A tryptophan sits among methionine, phenylalanine and leucine side chains on our target, a DUF2384 domain-containing protein from Planctomycetia. We approach this surface with a 91-residue minibinder. The structures and binding effects we discuss are computed predictions, not measurements.

Target: MATKTMTKARSVKPKRSAHPALRPAPAGVPVRELRDNLGLNRKLFSRLTGYSERAVADWEAGKELSDSTRQRLTEIQRLQIALARVMRADFVGNWLQTPNPAFEGFKPIEIVERGEIDRLWRMIHRLEAGLPG

Starting binder: SDDDDDEERDKKIHKKLMKVLKDLEKQLKKMEKKLDDSGDPSAVSPEEIKQAKIDLYNFKSVLPMVPPNKKLEKQYKKVKKIFERILKKAQ

Every mutation is in the binder, and each trial builds on the best design so far, initially this starting sequence.

## Trial 1

Problem: Is the variant with p.Met65Gln and p.Pro67Ala, both in a loop, predicted to be the better binder?

Solution: Yes, predicted better, and we keep both. Like methionine, Gln65 lies against target Met87, Phe91 and Trp95 and shares a backbone hydrogen bond with Arg88, but it adds a hydrogen bond to Asn94. Ala67 only grazes target Arg88, where proline packed. Binder Leu17 and Val20 also gain contacts with target Leu127 and Gly130, respectively. We cannot credit either mutation alone.

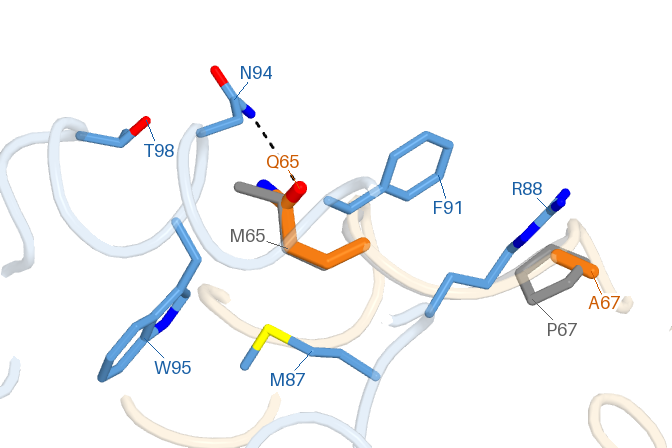
Mutations p.Met65Gln and p.Pro67Ala near target Met87, Arg88, Asn94 and Trp95, with old side chains gray, new ones orange and target residues blue. The close-ups each come from a single predicted structure, whose polar contacts are dashed; some don't hold up in repeat predictions, and the text doesn't count them.

## Trial 2

Problem: Is it correct that p.Lys26Tyr with p.Val62Glu outperforms the best design so far?

Solution: Incorrect; it is predicted to underperform badly, with no reliable pose. Binder Lys26, in helix 1, has no lasting target contact, whereas Val62, in helix 2, rests on target Met87. Burying a charge there is a plausible cause, though not isolated.

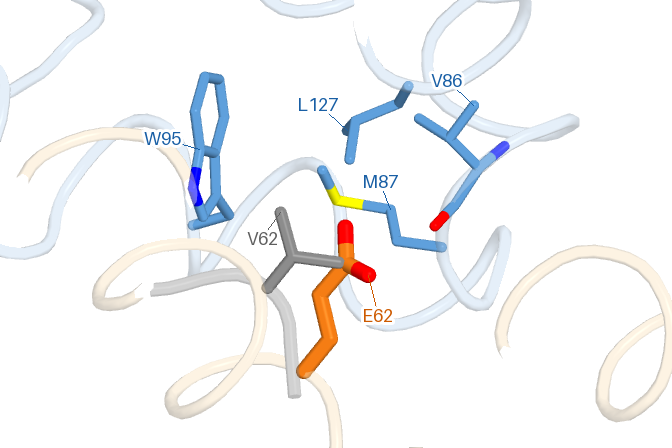
Mutation p.Val62Glu near target Val86, Met87, Trp95 and Leu127.

## Trial 3

Problem: Does p.Lys16Arg, in helix 1, gain or lose affinity?

Solution: Neither; predicted affinity is about unchanged, so lysine stays. Both positive side chains form a salt bridge with target Glu128 and a hydrogen bond to the Arg85 backbone, which probably makes them interchangeable.

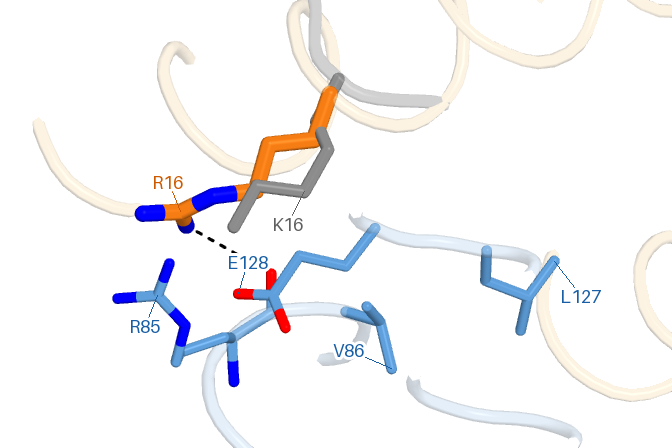
Mutation p.Lys16Arg near target Arg85 and Glu128.

## Trial 4

Problem: Would you expect p.Leu24Glu, in helix 1, to loosen the binder's hold?

Solution: Yes, the modelled hold loosens, so leucine stays. Both side chains touch target Leu131, but a carboxylate presumably pays for shedding water beside a leucine that offers no polar partner.

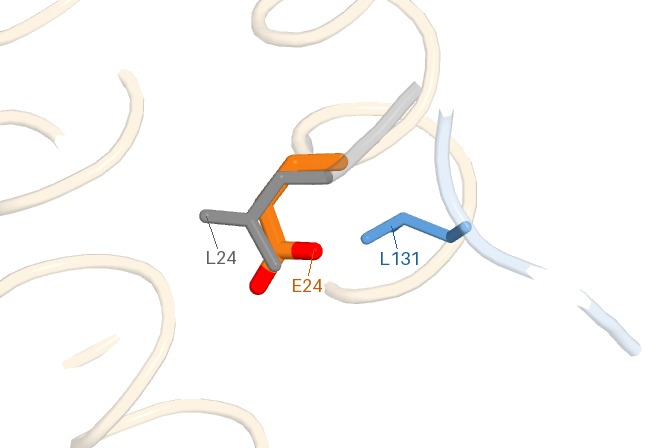
Mutation p.Leu24Glu beside target Leu131.

## Trial 5

Problem: Does p.Leu17Met with p.Asn58Pro help or hurt?

Solution: It hurts predicted binding greatly, leaving no trustworthy pose. Before the change, binder Leu17 meets target Leu127 and binder Asn58 meets target Met123. Proline lacks a backbone amide hydrogen and may disrupt helix 2, but the methionine could also contribute.

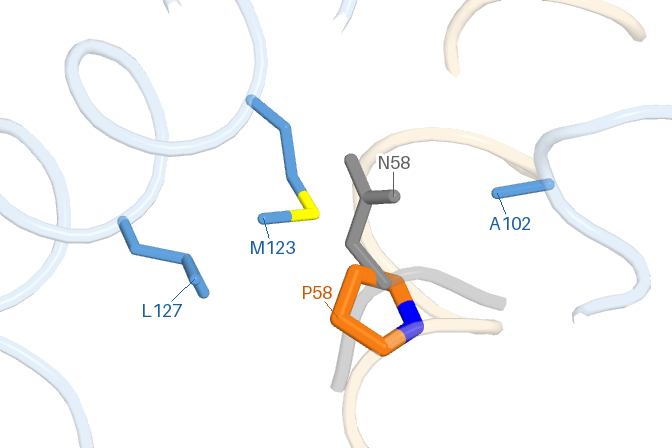
Mutation p.Asn58Pro near target Ala102, Met123 and Leu127.

## Trial 6

Problem: Is the p.Gln65Val variant predicted to be the better binder?

Solution: No, predicted comparable, and glutamine stays. Valine loses the hydrogen bond to target Asn94 but preserves packing with Met87, Phe91 and Trp95 and the backbone bond to Arg88. The Asn94 bond therefore looks dispensable.

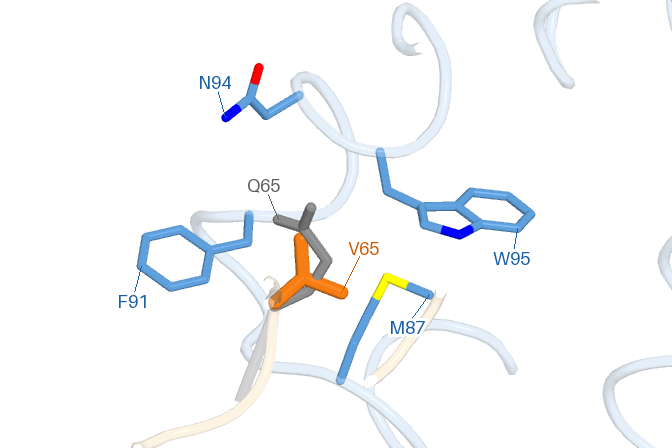
Mutation p.Gln65Val near target Met87, Phe91, Asn94 and Trp95.

## Trial 7

Problem: Is it correct that p.Val20Phe, in helix 1, outperforms the best design so far?

Solution: Correct; it is predicted to bind better, and we keep it. Valine touches target Leu127 and Gly130, while phenylalanine spans Arg126, Leu127 and Leu131. Binder Asp23 gains a hydrogen bond to the target's Leu131 backbone. The ring probably covers more nonpolar surface, outweighing the packing lost by binder Leu17 and Phe59 on target Leu127, and by binder Lys16 on target Glu128.

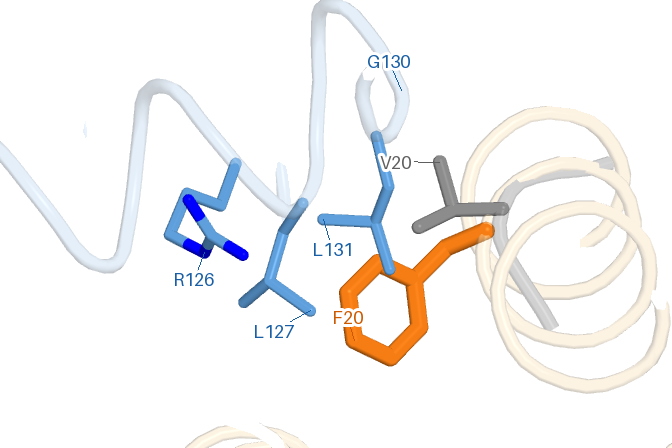
Mutation p.Val20Phe near target Arg126, Leu127, Gly130 and Leu131.

## Trial 8

Problem: Does p.Gln27Met with p.Tyr57Gln gain or lose affinity?

Solution: Neither; predicted affinity holds level, and we keep neither. In helix 1, Met27 settles against target Leu131, which glutamine only brushes. In helix 2, Gln57 covers target Pro101 and Ala102 as tyrosine does, suggesting that no ring is needed.

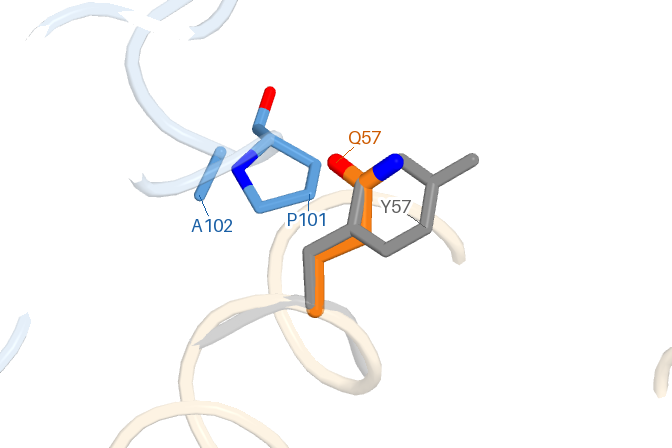
Mutation p.Tyr57Gln beside target Pro101 and Ala102.

## Trial 9

Problem: Would you expect p.Asp10Tyr with p.Phe20Tyr, both in helix 1, to loosen the hold?

Solution: Yes, the modelled hold loosens greatly. Tyr10 packs against target Arg88, which aspartate hardly reaches, and Tyr20 retains phenylalanine's partners. Despite some new contacts elsewhere, binder Gln65 leaves target Met87 and Trp95, and binder Lys16 loses its bond to the target's Arg85 backbone. Either tyrosine might shift the binder off these anchors.

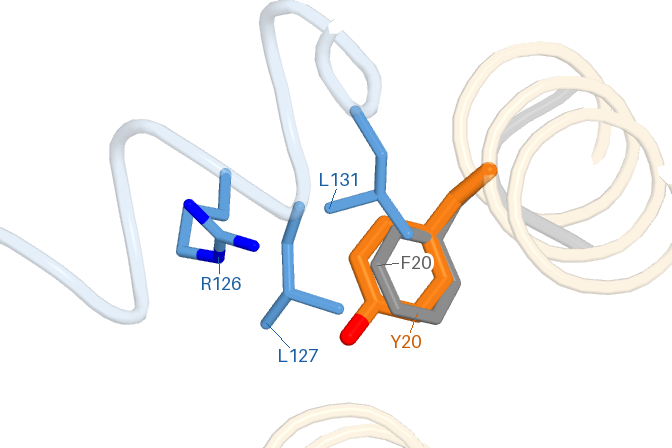
Mutation p.Phe20Tyr near target Arg126, Leu127 and Leu131.

## Trial 10

Problem: Does p.Leu17Met with p.Tyr57Ser help or hurt?

Solution: It hurts predicted binding greatly. Binder Leu17 now only skims target Val86 and Leu127, and methionine makes no lasting contact. Ser57 still meets target Pro101 and Ala102. These small changes do not explain the drop; Met17 appears in a second poor design, but never alone.

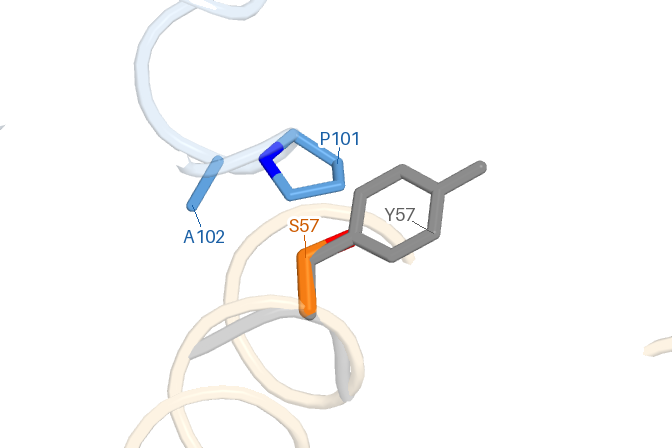
Mutation p.Tyr57Ser beside target Pro101 and Ala102.

## Trial 11

Problem: Is the variant with p.Ser45Ala and p.Tyr57Glu predicted to be the better binder?

Solution: No, predicted comparable, so neither is adopted. Binder loop position 45 makes no persistent target contact either way. Glu57 retains packing with target Pro101 and Ala102 and adds a hydrogen bond to the Ala102 backbone, without evident benefit.

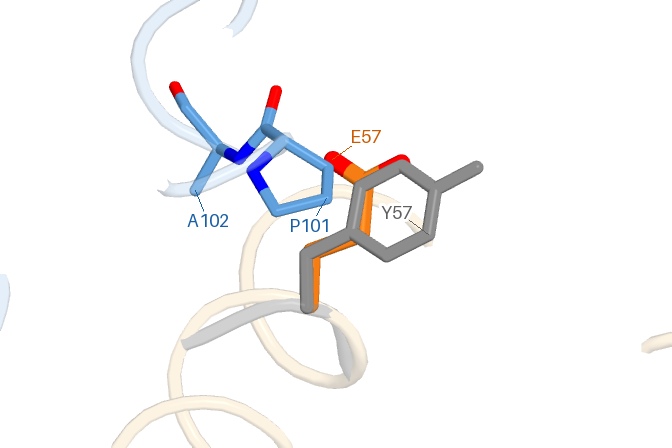
Mutation p.Tyr57Glu beside target Pro101 and Ala102.

## Trial 12

Problem: Is it correct that p.Val66Ile, in the loop, outperforms the best design so far?

Solution: Incorrect; predicted performance is on par, and valine stays. Both branched, nonpolar side chains rest on target Met87. Binder Lys16 and Leu17 recover packing with target Glu128 and Leu127, respectively, but this brings no clear gain.

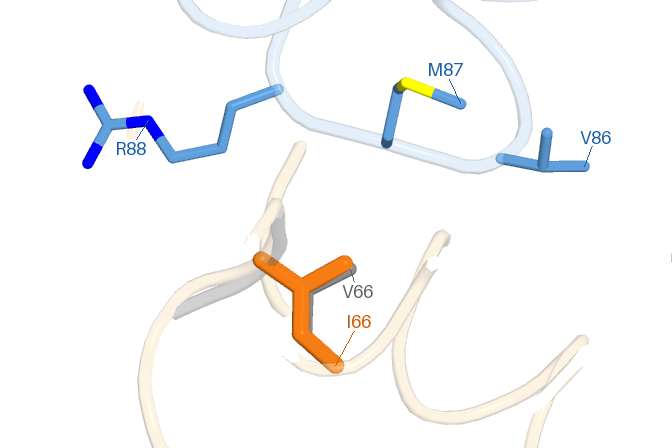
Mutation p.Val66Ile near target Val86, Met87 and Arg88.

## Trial 13

Problem: Does p.Tyr57Phe with p.Ser61Asn, both in helix 2, gain or lose affinity?

Solution: It loses much of its predicted affinity. Phe57 keeps target Pro101 but lets go of Ala102. Binder Ser61 hydrogen-bonds to target Trp95 and Asn100, whereas asparagine makes only glancing contact. Since position 57 accepts other changes, those lost bonds are the likelier cause, though unproven.

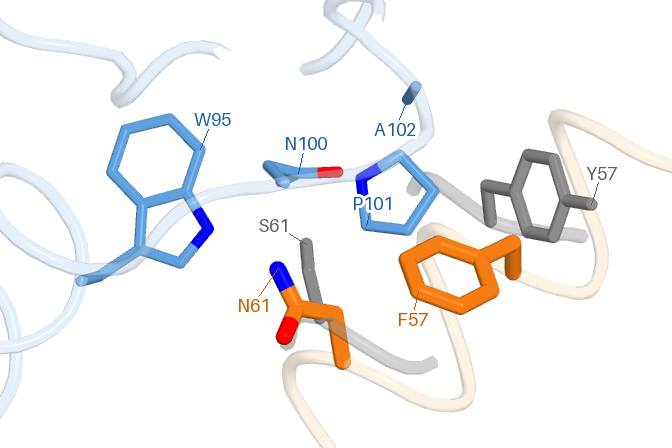
Mutations p.Tyr57Phe and p.Ser61Asn near target Trp95, Asn100, Pro101 and Ala102.

## Trial 14

Problem: Would you expect p.Val62Phe to loosen the hold?

Solution: Yes, the modelled hold loosens, so valine stays. Valine touches target Met87, while phenylalanine also reaches Val86, Trp95, Met123 and Leu127. More contact need not mean better fit: the ring probably crowds a space suited to a small nonpolar group.

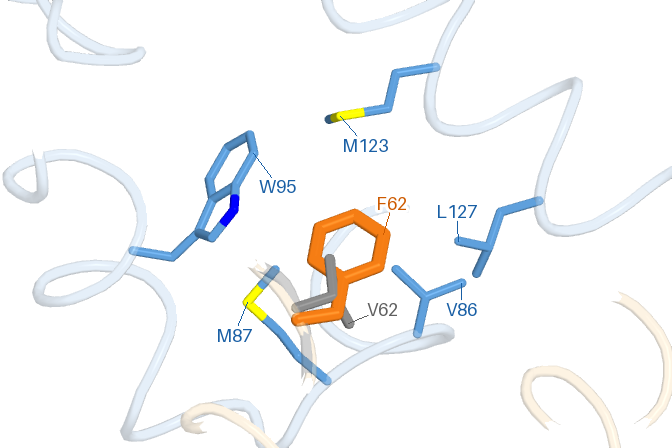
Mutation p.Val62Phe among target Val86, Met87, Trp95, Met123 and Leu127.

## Trial 15

Problem: Does p.Asp23Glu with p.Gln65Leu help or hurt?

Solution: Neither, by prediction, and we keep neither. In helix 1, Glu23 retains the hydrogen bond to the target's Leu131 backbone but loses aspartate's packing there, while binder Lys30 loses its bond to the target's Gly133 backbone. Leu65, like valine, gives up only target Asn94, again suggesting that this bond is optional.

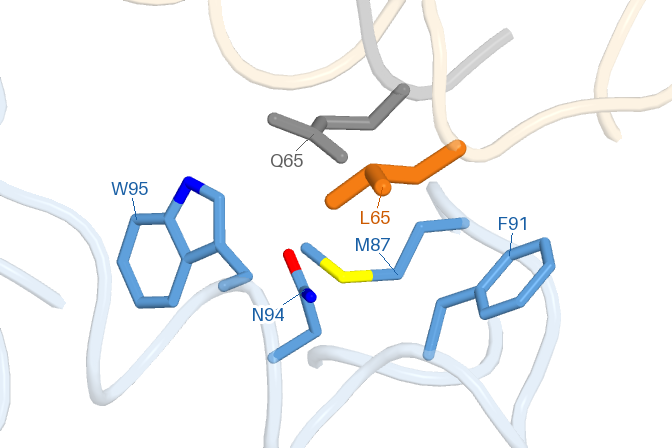
Mutation p.Gln65Leu near target Met87, Phe91, Asn94 and Trp95.

## Trial 16

Problem: Is p.Tyr57Glu alone predicted to give the better binder?

Solution: No, predicted comparable, and tyrosine stays. Glutamate again lies against target Pro101 and Ala102, this time without the hydrogen bond. Tested singly, the ring appears unnecessary.

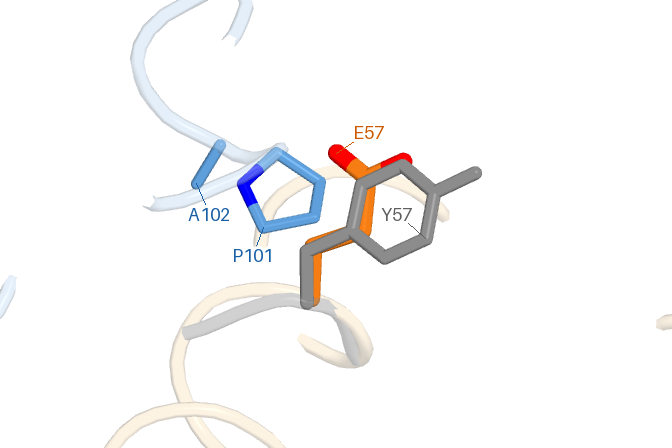
Mutation p.Tyr57Glu beside target Pro101 and Ala102.

## What the target wants

The best design overall comes from trial 7 and carries p.Val20Phe, p.Met65Gln and p.Pro67Ala. It is predicted to bind better than the start, with a confidently modelled interface.

Final binder: SDDDDDEERDKKIHKKLMKFLKDLEKQLKKMEKKLDDSGDPSAVSPEEIKQAKIDLYNFKSVLPQVAPNKKLEKQYKKVKKIFERILKKAQ

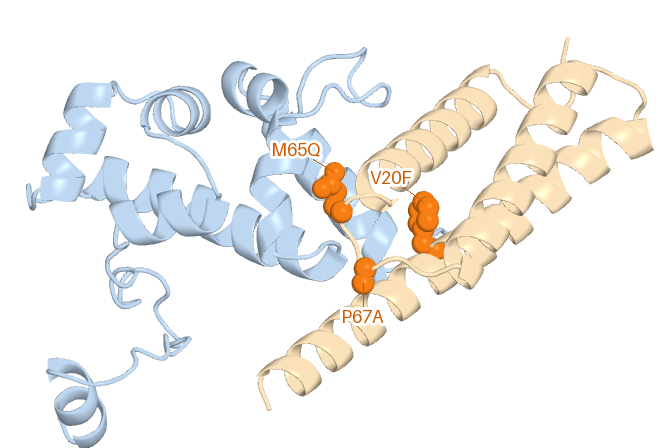
The final complex, target pale blue and binder pale orange, with side chains that differ from the start as orange spheres.

The predictions favor nonpolar cover for the target's Leu127 and Leu131, with phenylalanine at binder position 20 and leucine at 24. Around target Met87, they favor valine at binder position 62 and valine or isoleucine at 66. Binder position 65 accepts glutamine, valine or leucine, each preserving packing against target Met87, Phe91 and Trp95 and the backbone bond to Arg88.

Among polar contacts, they favor keeping binder Ser61 for target Trp95 and Asn100, and lysine or arginine at 16 for target Glu128. The salt bridge from binder Asp55 to target Arg126 persists but is untested. Binder position 57 tolerates tyrosine, glutamine or glutamate.

The predictions disfavor glutamate at binder position 24 and phenylalanine at 62. Glu62, Pro58, Asn61, Met17, Ser57 and tyrosine at 10 or 20 also deserve caution in the binder, although each fares poorly only alongside another mutation.